Client: A phenylalanine on one strand of my target, a methyltransferase, offers its ring to a nanobody. The target sequence is: MKGCFNDLLIRIQLKTRYRTIDKIFSHLTSEEKITFISLARSSEGMFVEIGSYLGSSSCFIAEGIQQSEKKSHLFCIDTWQNDAMSEGNKDTYKEFLNNTREYKNIISPLRGWSYDVAENFDKKVDFIFIDGDHSYEGVKKDVDLWIPKLNPGALVVMHDIGWAEGVQRVVMEDIAPMAKCEGRLPNLYWARI

The starting nanobody is: QVQLVETGGGLVQPGGSLKLSCAASGSLSDFDYLGWYRQAPGKQRELVATMLNGLRIFSEDSVKGRFTISRDNAKNTVYLQMNSLKPEDTAVYYCNALDTRDTLENYWGQGTQVTVSS

Computed backbone of the complex, before any changes:
């Protein structure tokens, strides 16, 4: 399926089957939302998301976990206080919990900085979505801390590949060389390692 | 299957203390993620405190400095020590444990009522 017909089918799914979670404010495209479901459904085990914000990607990942009917769990890592939008003290954590409430058996929040959580996280990871700081230094730090925790065959997902030079550089230098297969949309990259 | 049973709730005056217990029917050594949540009538569930790998504690701003999560693996029990209780702490408190070593099953207790009345 290509072009306008595929986009129409995706939009119909979001407005019908996924209506509740599609209402969560996000910067994700319609295609990215459906892609998160598909990537999550094809994986099994320990899932980690760095940068959960209001929980849109969290819910689409959790929906894929639910559809797989495999034993999997998603840890969502965020401070929910220090995102770029919160200069005015926006409390996104309560909104995150409300938005993800249907997936309370699949999602566990870990409130803190990714580097502090990483020090206490000694389990191997099968799926990671890295969507925190988009600077090279920030993305590189997350990759350096979390990639060593991945199982063979794990999926790495990176957002903002279409514009964030720091993310583009980390993908080219650190992720793509270890990829056994990979895929992308204009602003989303994934690799199975 | 693991069962979680909360005890220690009740009626307490503002400024008082309670210690909640969550007894697991099996070994807690397999559970690296342990938490307490609460839900007041008409409100959404909120996180109170969590432990990751037994050593890390994540407390919400509303309870910071007043509540402490801990565990006793020999007794297969998770605790929530609640001090300086306020009327806004009135809620049903739920214990949560994730089996990170085998099943990845997320377990919840049935809840215990805490009522803080002036």
């Amino acid at each position: 399926m290509k072009g306008c017909f595929n986009d129409l089918l995706i939009r119909i799914q979001l407005k019908t089957r996924y209506r509740t979670i599609d209402k969560i404010f996000s910067h994700l495209t319609s295609e990215e939302k459906i892609t998160f479901i598909s990537l999550a459904r094809s994986s099994e085990g320990m899932f980690v998301e760095i940068g959960s914000y209001l929980g849109s990607s969290s819910c689409f990942i959790a929906e894929g976990i639910q559809q797989s009917e495999k034993k999997s769990h998603l840890f969502c890592i965020d401070t929910w206080q220090n995102d770029a939008m919160s200069e005015g003290n926006k409390d996104t954590y309560k909104e995150f919990l409300n938005n993800t409430r249907e997936y309370k058996n699949i999602i566990s929040p870990l409130r803190g900085w990714s580097y502090d959580v990483a020090e206490n996280f000694d389990k191997k990871v099968d799926f990671i979505f890295i969507d925190g700081d988009h600077s090279y230094e920030g993305v590189k730090k997350d990759v350096d801390l979390w990639i060593p925790k991945l199982n063979p065959g794990a999926l790495v997902v990176m957002h903002d590949i279409g514009w964030a030079e720091g993310v583009q550089r980390v993908v080219m230098e650190d992720i793509a060389p270890m990829a056994k297969c990979e895929g992308r949309l204009p602003n989303l990259y994934w690799a199975r390692i | 299957q693991v069962q979680l049973v909360e005890t220690g709730g009740g009626l307490v005056q503002p400024g008082g203390s309670l210690k909640l217990s969550c007894a697991a029917s099996g070994s807690l050594s397999d559970f690296d993620y342990l938490g307490w949540y609460r839900q007041a009538p008409g409100k959404q569930r909120e996180l109170v405190a969590t432990m990751l790998n037994g050593l890390r504690i994540f407390s919400e701003d509303s309870v910071k400095g007043r509540f402490t999560i801990s565990r006793d693996n020999a007794k297969n029990t998770v605790y929530l020590q609640m001090n300086s209780l306020k009327p806004e702490d009135t809620a049903v408190y739920y214990c949560n444990a994730l089996d990170t070593r085998d099943t990845l099953e997320n377990y919840w207790g049935q809840g215990t009522q805490v009522t803080v009345s002036s």

Consultant: That is target Phe75, which meets binder Tyr33 and Leu98. Numbering is sequential along each chain, with no antibody scheme. None of these binders has been made or assayed, so all structures and outcomes are computed.

Client: Binder Arg101, in CDR3, sits near target Lys123. Could you tell me if Arg101Asp makes this a weaker binder in the predictions?

Consultant: Not weaker; it is predicted to be stronger, in fact. Asp101 forms a salt bridge with that lysine, probably turning repulsion between positive charges into attraction. This mutant becomes the current lead.

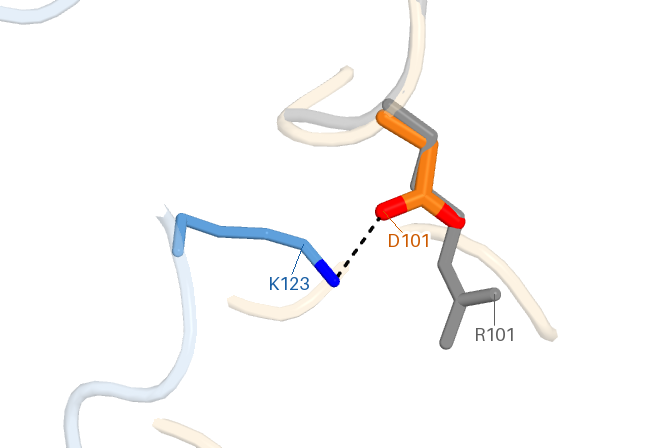
Arg101Asp beside target Lys123, with the old side chain gray, the new one orange and the target residue blue. Dashes in these pictures mark polar contacts in a single prediction; a bond that most other predictions lack is treated as absent in the text.

Client: Binder Ser59, in CDR2, has a backbone hydrogen bond to target Arg111. Describe the predicted consequence of Ser59Gln.

Consultant: Decline, and a large one. Gln59 has no lasting contact, and binder Ile57 loses target Leu110 and Arg111. Some contacts appear elsewhere, but the longer side chain may displace the loop.

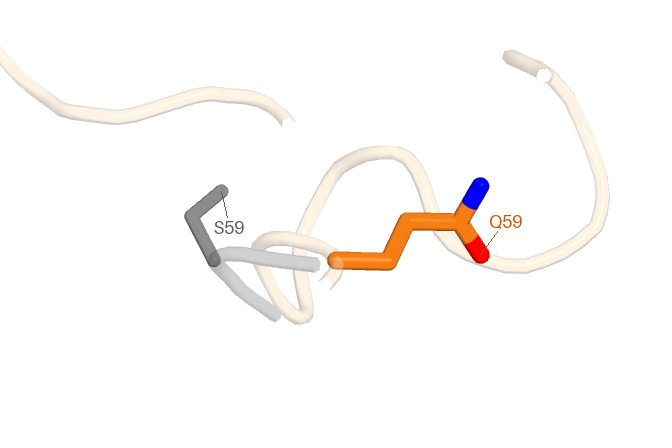
Ser59Gln, with the old binder laid onto the new pose and no target residue near enough to draw.

Client: Does Ser59Lys, replacing that same serine beside target Arg111, strengthen or weaken the modelled complex?

Consultant: It weakens the modelled complex greatly. The backbone bond survives, though binder Glu46 loses its salt bridge to target Lys94. With both longer residues faring badly, I suspect this position suits a small one.

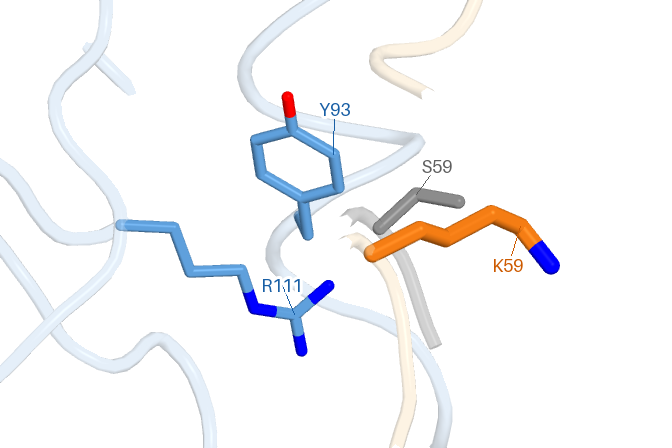
Ser59Lys with target Tyr93 and Arg111.

Client: Binder Tyr33, in CDR1, lies against target Phe75, Ser108 and Leu110 and hydrogen-bonds to the Pro109 backbone. So if I introduce Tyr33Asn, does predicted binding go down?

Consultant: Yes, it is predicted to drop sharply, and no reliable bound arrangement emerges. Asparagine can form hydrogen bonds, but presumably lacks the reach and broad ring needed to cover this largely nonpolar patch.

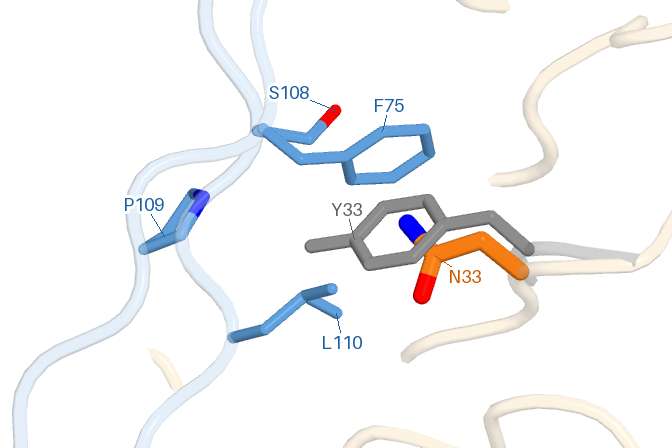
Tyr33Asn with target Phe75, Ser108, Pro109 and Leu110.

Client: Binder Leu104, in CDR3, rests on target Gly45, Met46, Ser72 and His73. If Leu104Ala were made, would predicted binding suffer?

Consultant: Yes, it would be expected to suffer badly. The nanobody's placement is again uncertain. A lone methyl group probably cannot fill the space that leucine occupies.

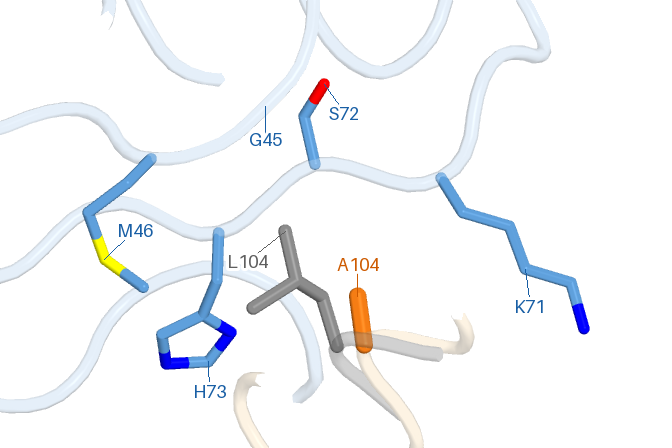
Leu104Ala with target Gly45, Met46, Lys71, Ser72 and His73.

Client: Binder Ile57, in CDR2, touches target Leu110 and Arg111. I wonder whether Ile57Leu makes a weaker predicted binder.

Consultant: No, the prediction is for a stronger one. Leucine keeps the same partners, while binder Leu52, Leu55 and Phe58 gain target Val117, Asp116 and Thr79, respectively. Moving the side chain's branch away from the backbone may let the loop settle better. The substitution joins Arg101Asp in the current lead.

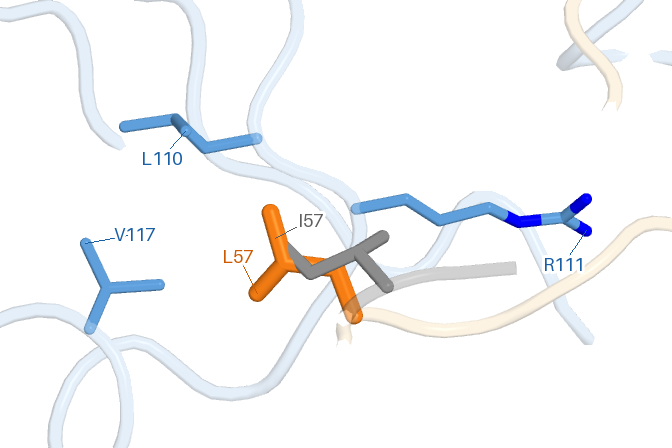
Ile57Leu with target Leu110, Arg111 and Val117.

Client: In CDR3, binder Thr100 touches target Lys123, and binder Leu104 covers the patch around target Met46. Sum up the predicted effect of Thr100Leu with Leu104Arg.

Consultant: A steep decline. Leu100 adds target Met46 and Phe75, but Arg104 loses Met46 and His73, and binder Phe58 loses its backbone bond to target Arg111. Charge may be unwelcome at 104, though I cannot separate the two substitutions.

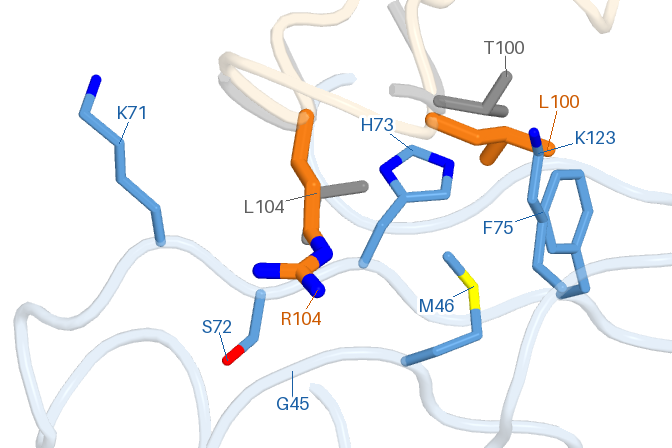
Thr100Leu and Leu104Arg with target residues including Met46, His73, Phe75 and Lys123.

Client: Binder Phe58 contacts target Thr79, Arg111, Gly112 and Trp113, besides making that backbone bond. Does Phe58Gly, together with Leu104Phe on the target's Met46 patch, strengthen or weaken the modelled complex?

Consultant: It strengthens it in the prediction, and both enter the current lead. Gly58 gives up the ring's contacts but keeps the backbone bond, and binder Ser59 bonds to target Arg111 too. Phe104 keeps leucine's partners and adds target Lys71, while some framework contacts disappear. The ring may cover the patch better, and glycine may ease backbone pairing, but neither earns the credit alone.

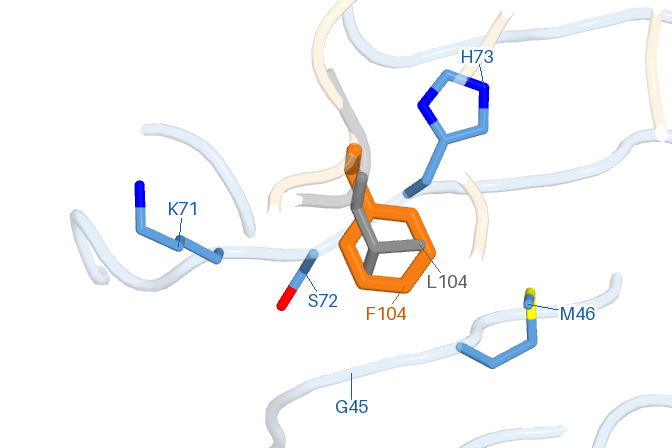
Leu104Phe with target Gly45, Met46, Lys71, Ser72 and His73.

Client: Binder Asp102, in CDR3, only grazes target Lys71. So if I introduce Asp102Glu, does computed binding go down?

Consultant: No, computed binding holds about steady. Glutamate is just as peripheral and has the same charge, which likely explains the result. The current lead keeps aspartate.

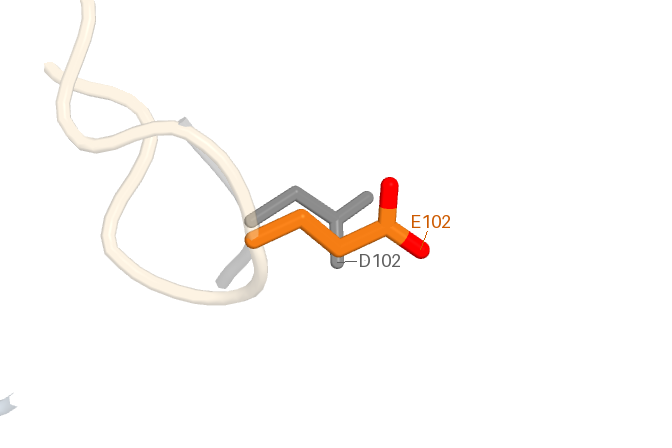
Asp102Glu, with no target residue near enough to draw.

Client: Binder Gly58 pairs with the backbone of target Arg111, and binder Thr103, in CDR3, brushes target Lys71. If Gly58Gln and Thr103Tyr were made, would predicted binding suffer?

Consultant: Yes, the predicted loss is large. Gln58 keeps the bond and leans on Arg111, and Tyr103 settles against Lys71, yet binder Leu55 and Glu60 lose target Val117 and Tyr93, respectively. Added bulk might shift the nanobody, but the contacts offer no clear explanation.

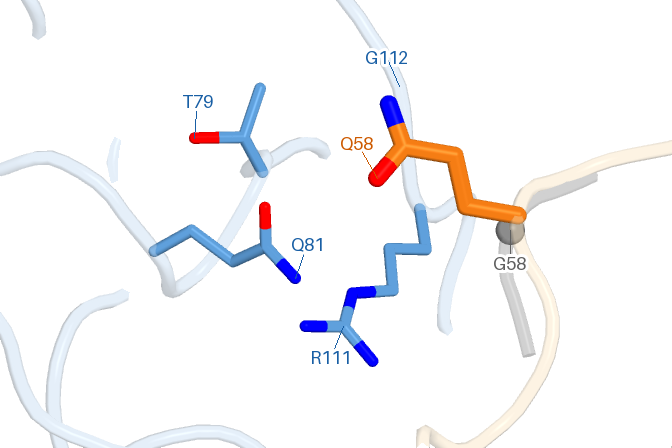
Gly58Gln with target Thr79, Gln81, Arg111 and Gly112.

Client: Binder Thr103 skims target Lys71, while binder Phe104 spans target Gly45, Met46 and Lys71 through His73. Might Thr103Trp with Phe104Gln make a weaker predicted binder?

Consultant: Yes, it is predicted to be much weaker. Trp103 reaches target Met46 and Lys123 and makes a backbone bond to His73. Gln104 bonds to the target's Lys70 backbone but leaves Gly45, Met46 and His73. Losing the ring at 104 may outweigh the gains, although either substitution could be responsible.

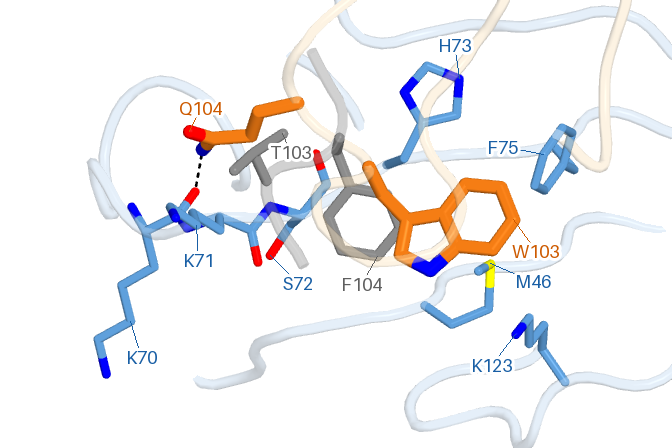
Thr103Trp and Phe104Gln with target residues including Met46, Lys70, His73 and Lys123.

Client: Binder Tyr33 covers the patch around target Phe75, and binder Leu57 touches target Leu110. Give me a word for the predicted effect of Tyr33Ala with Leu57Ile.

Consultant: Decline, and a severe one. Ala33 scarcely reaches Phe75. Ile57 touches target Leu110 and Asn120, but neighbouring CDR2 contacts fall away. Both may contribute, since replacing the tyrosine hurts on its own and leucine outperforms isoleucine at 57.

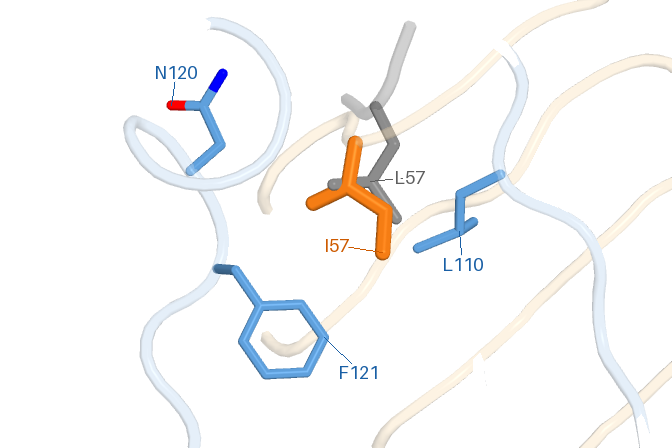
Leu57Ile with target Leu110, Asn120 and Phe121, the old binder laid onto the new pose.

Client: Binder Leu55, in CDR2, lies along target Asp116, Val117 and Asn120, and binder Asp101 pairs with target Lys123. Does Leu55Ala plus Asp101Gly strengthen or weaken the modelled complex?

Consultant: It weakens the modelled complex considerably. Ala55 retains only Asn120 on that helix, and Gly101 has no stable partner. Reduced packing and the missing salt bridge are both plausible causes, in unknown proportions.

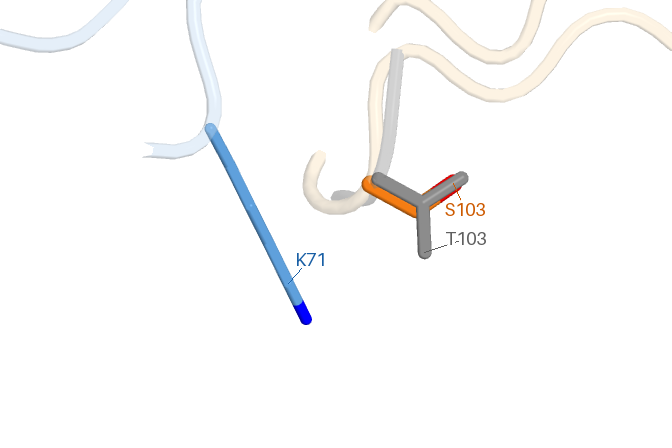
Leu55Ala with target Asp116, Val117 and Asn120.

Client: I have taken that pair out of turn, ahead of a mutant of the same current lead. Binder Thr103 hardly reaches target Lys71. So if I introduce Thr103Ser, does predicted binding go down?

Consultant: No, it is predicted to stay about level. Serine makes the same glancing contact, so threonine's methyl group probably adds little. The current lead keeps threonine.

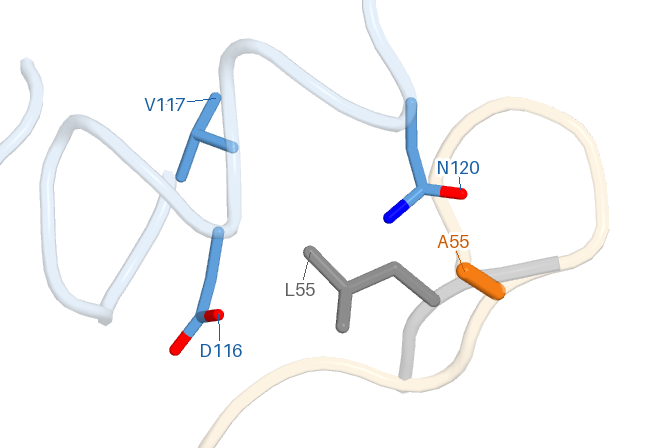
Thr103Ser with target Lys71.

Client: Binder Leu98, in CDR3, sits against target His73 and Phe75. If Leu98Tyr were made, would predicted binding suffer?

Consultant: Yes, predicted binding would suffer greatly. Tyrosine keeps both partners, but binder Phe104 loses target His73. The larger side chain may crowd a surface these binder residues share.

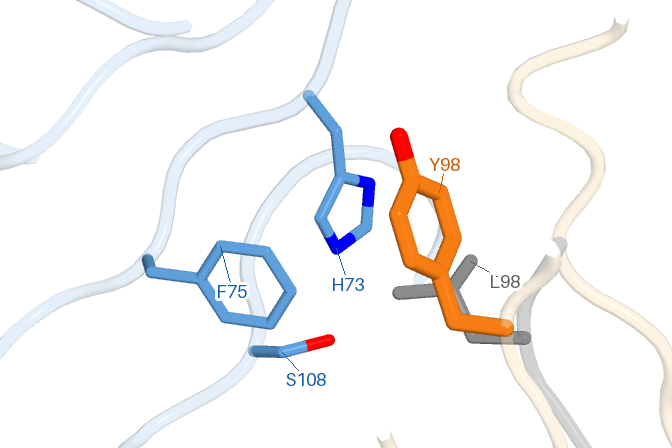
Leu98Tyr with target His73, Phe75 and Ser108.

Client: Binder Asn53, in CDR2, hydrogen-bonds to the backbone of target Asn120. Can you tell me if Asn53Met makes a weaker predicted binder?

Consultant: Yes, it is predicted to be weaker. Methionine meets target Phe121 and Lys123, but its side chain cannot donate that bond. Binder Tyr33 also loses its bond to target Pro109, so the new packing probably fails to repay the lost polar contacts.

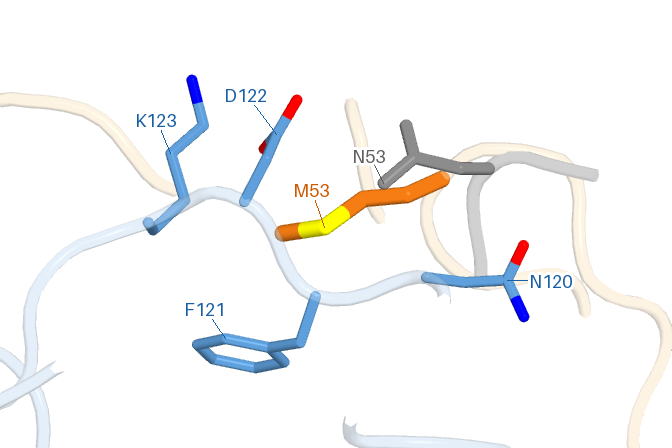
Asn53Met with target Asn120, Phe121, Asp122 and Lys123.

Client: Binder Phe104 covers target Gly45, Met46 and Lys71 through His73. Describe the predicted consequence of Phe104Gln alone, briefly.

Consultant: A large decline. Glutamine touches target Ser72 and bonds to the His73 backbone, leaving the rest uncovered. This suggests that a hydrogen bond cannot replace hydrophobic bulk here.

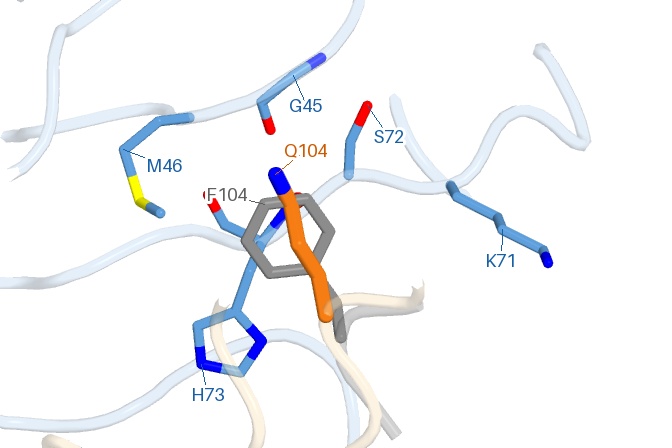
Phe104Gln with target Gly45, Met46, Lys71, Ser72 and His73.

Client: Which design comes out best overall?

Consultant: The one carrying Ile57Leu, Phe58Gly, Arg101Asp and Leu104Phe. It is predicted to bind far better than the start, with a confidently modelled interface. Its sequence is: QVQLVETGGGLVQPGGSLKLSCAASGSLSDFDYLGWYRQAPGKQRELVATMLNGLRLGSEDSVKGRFTISRDNAKNTVYLQMNSLKPEDTAVYYCNALDTDDTFENYWGQGTQVTVSS

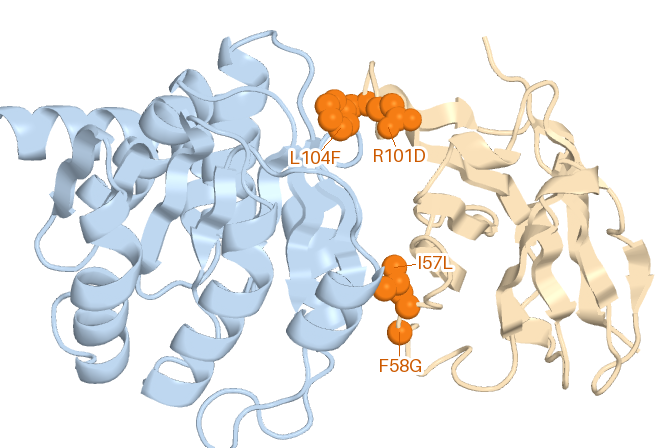
The final complex, with the target pale blue, the binder pale orange and side chains that differ from the start as orange spheres.

Client: What does this target want from a binder?

Consultant: The predictions favor large side chains on its nonpolar patches: binder Tyr33 over target Phe75 and Leu110, and phenylalanine or leucine at binder 104 against target Met46 and His73. Nearby, they prefer leucine to tyrosine at binder 98, and aspartate to arginine at binder 101, facing target Lys123.

In CDR2, they favor leucine at 57, a hydrogen-bonding asparagine at 53 and a small serine at 59. Binder Leu55 on the target helix and binder Gly58 against the target's Arg111 backbone also belong to the best design, though neither is varied alone. Binder 102 and 103 tolerate conservative substitutions without gain.

The predictions argue against shrinking binder 33, making 104 small or polar, lengthening 59 or enlarging 98. They also caution against judging a substitution by its new contacts alone, since those often come with losses elsewhere.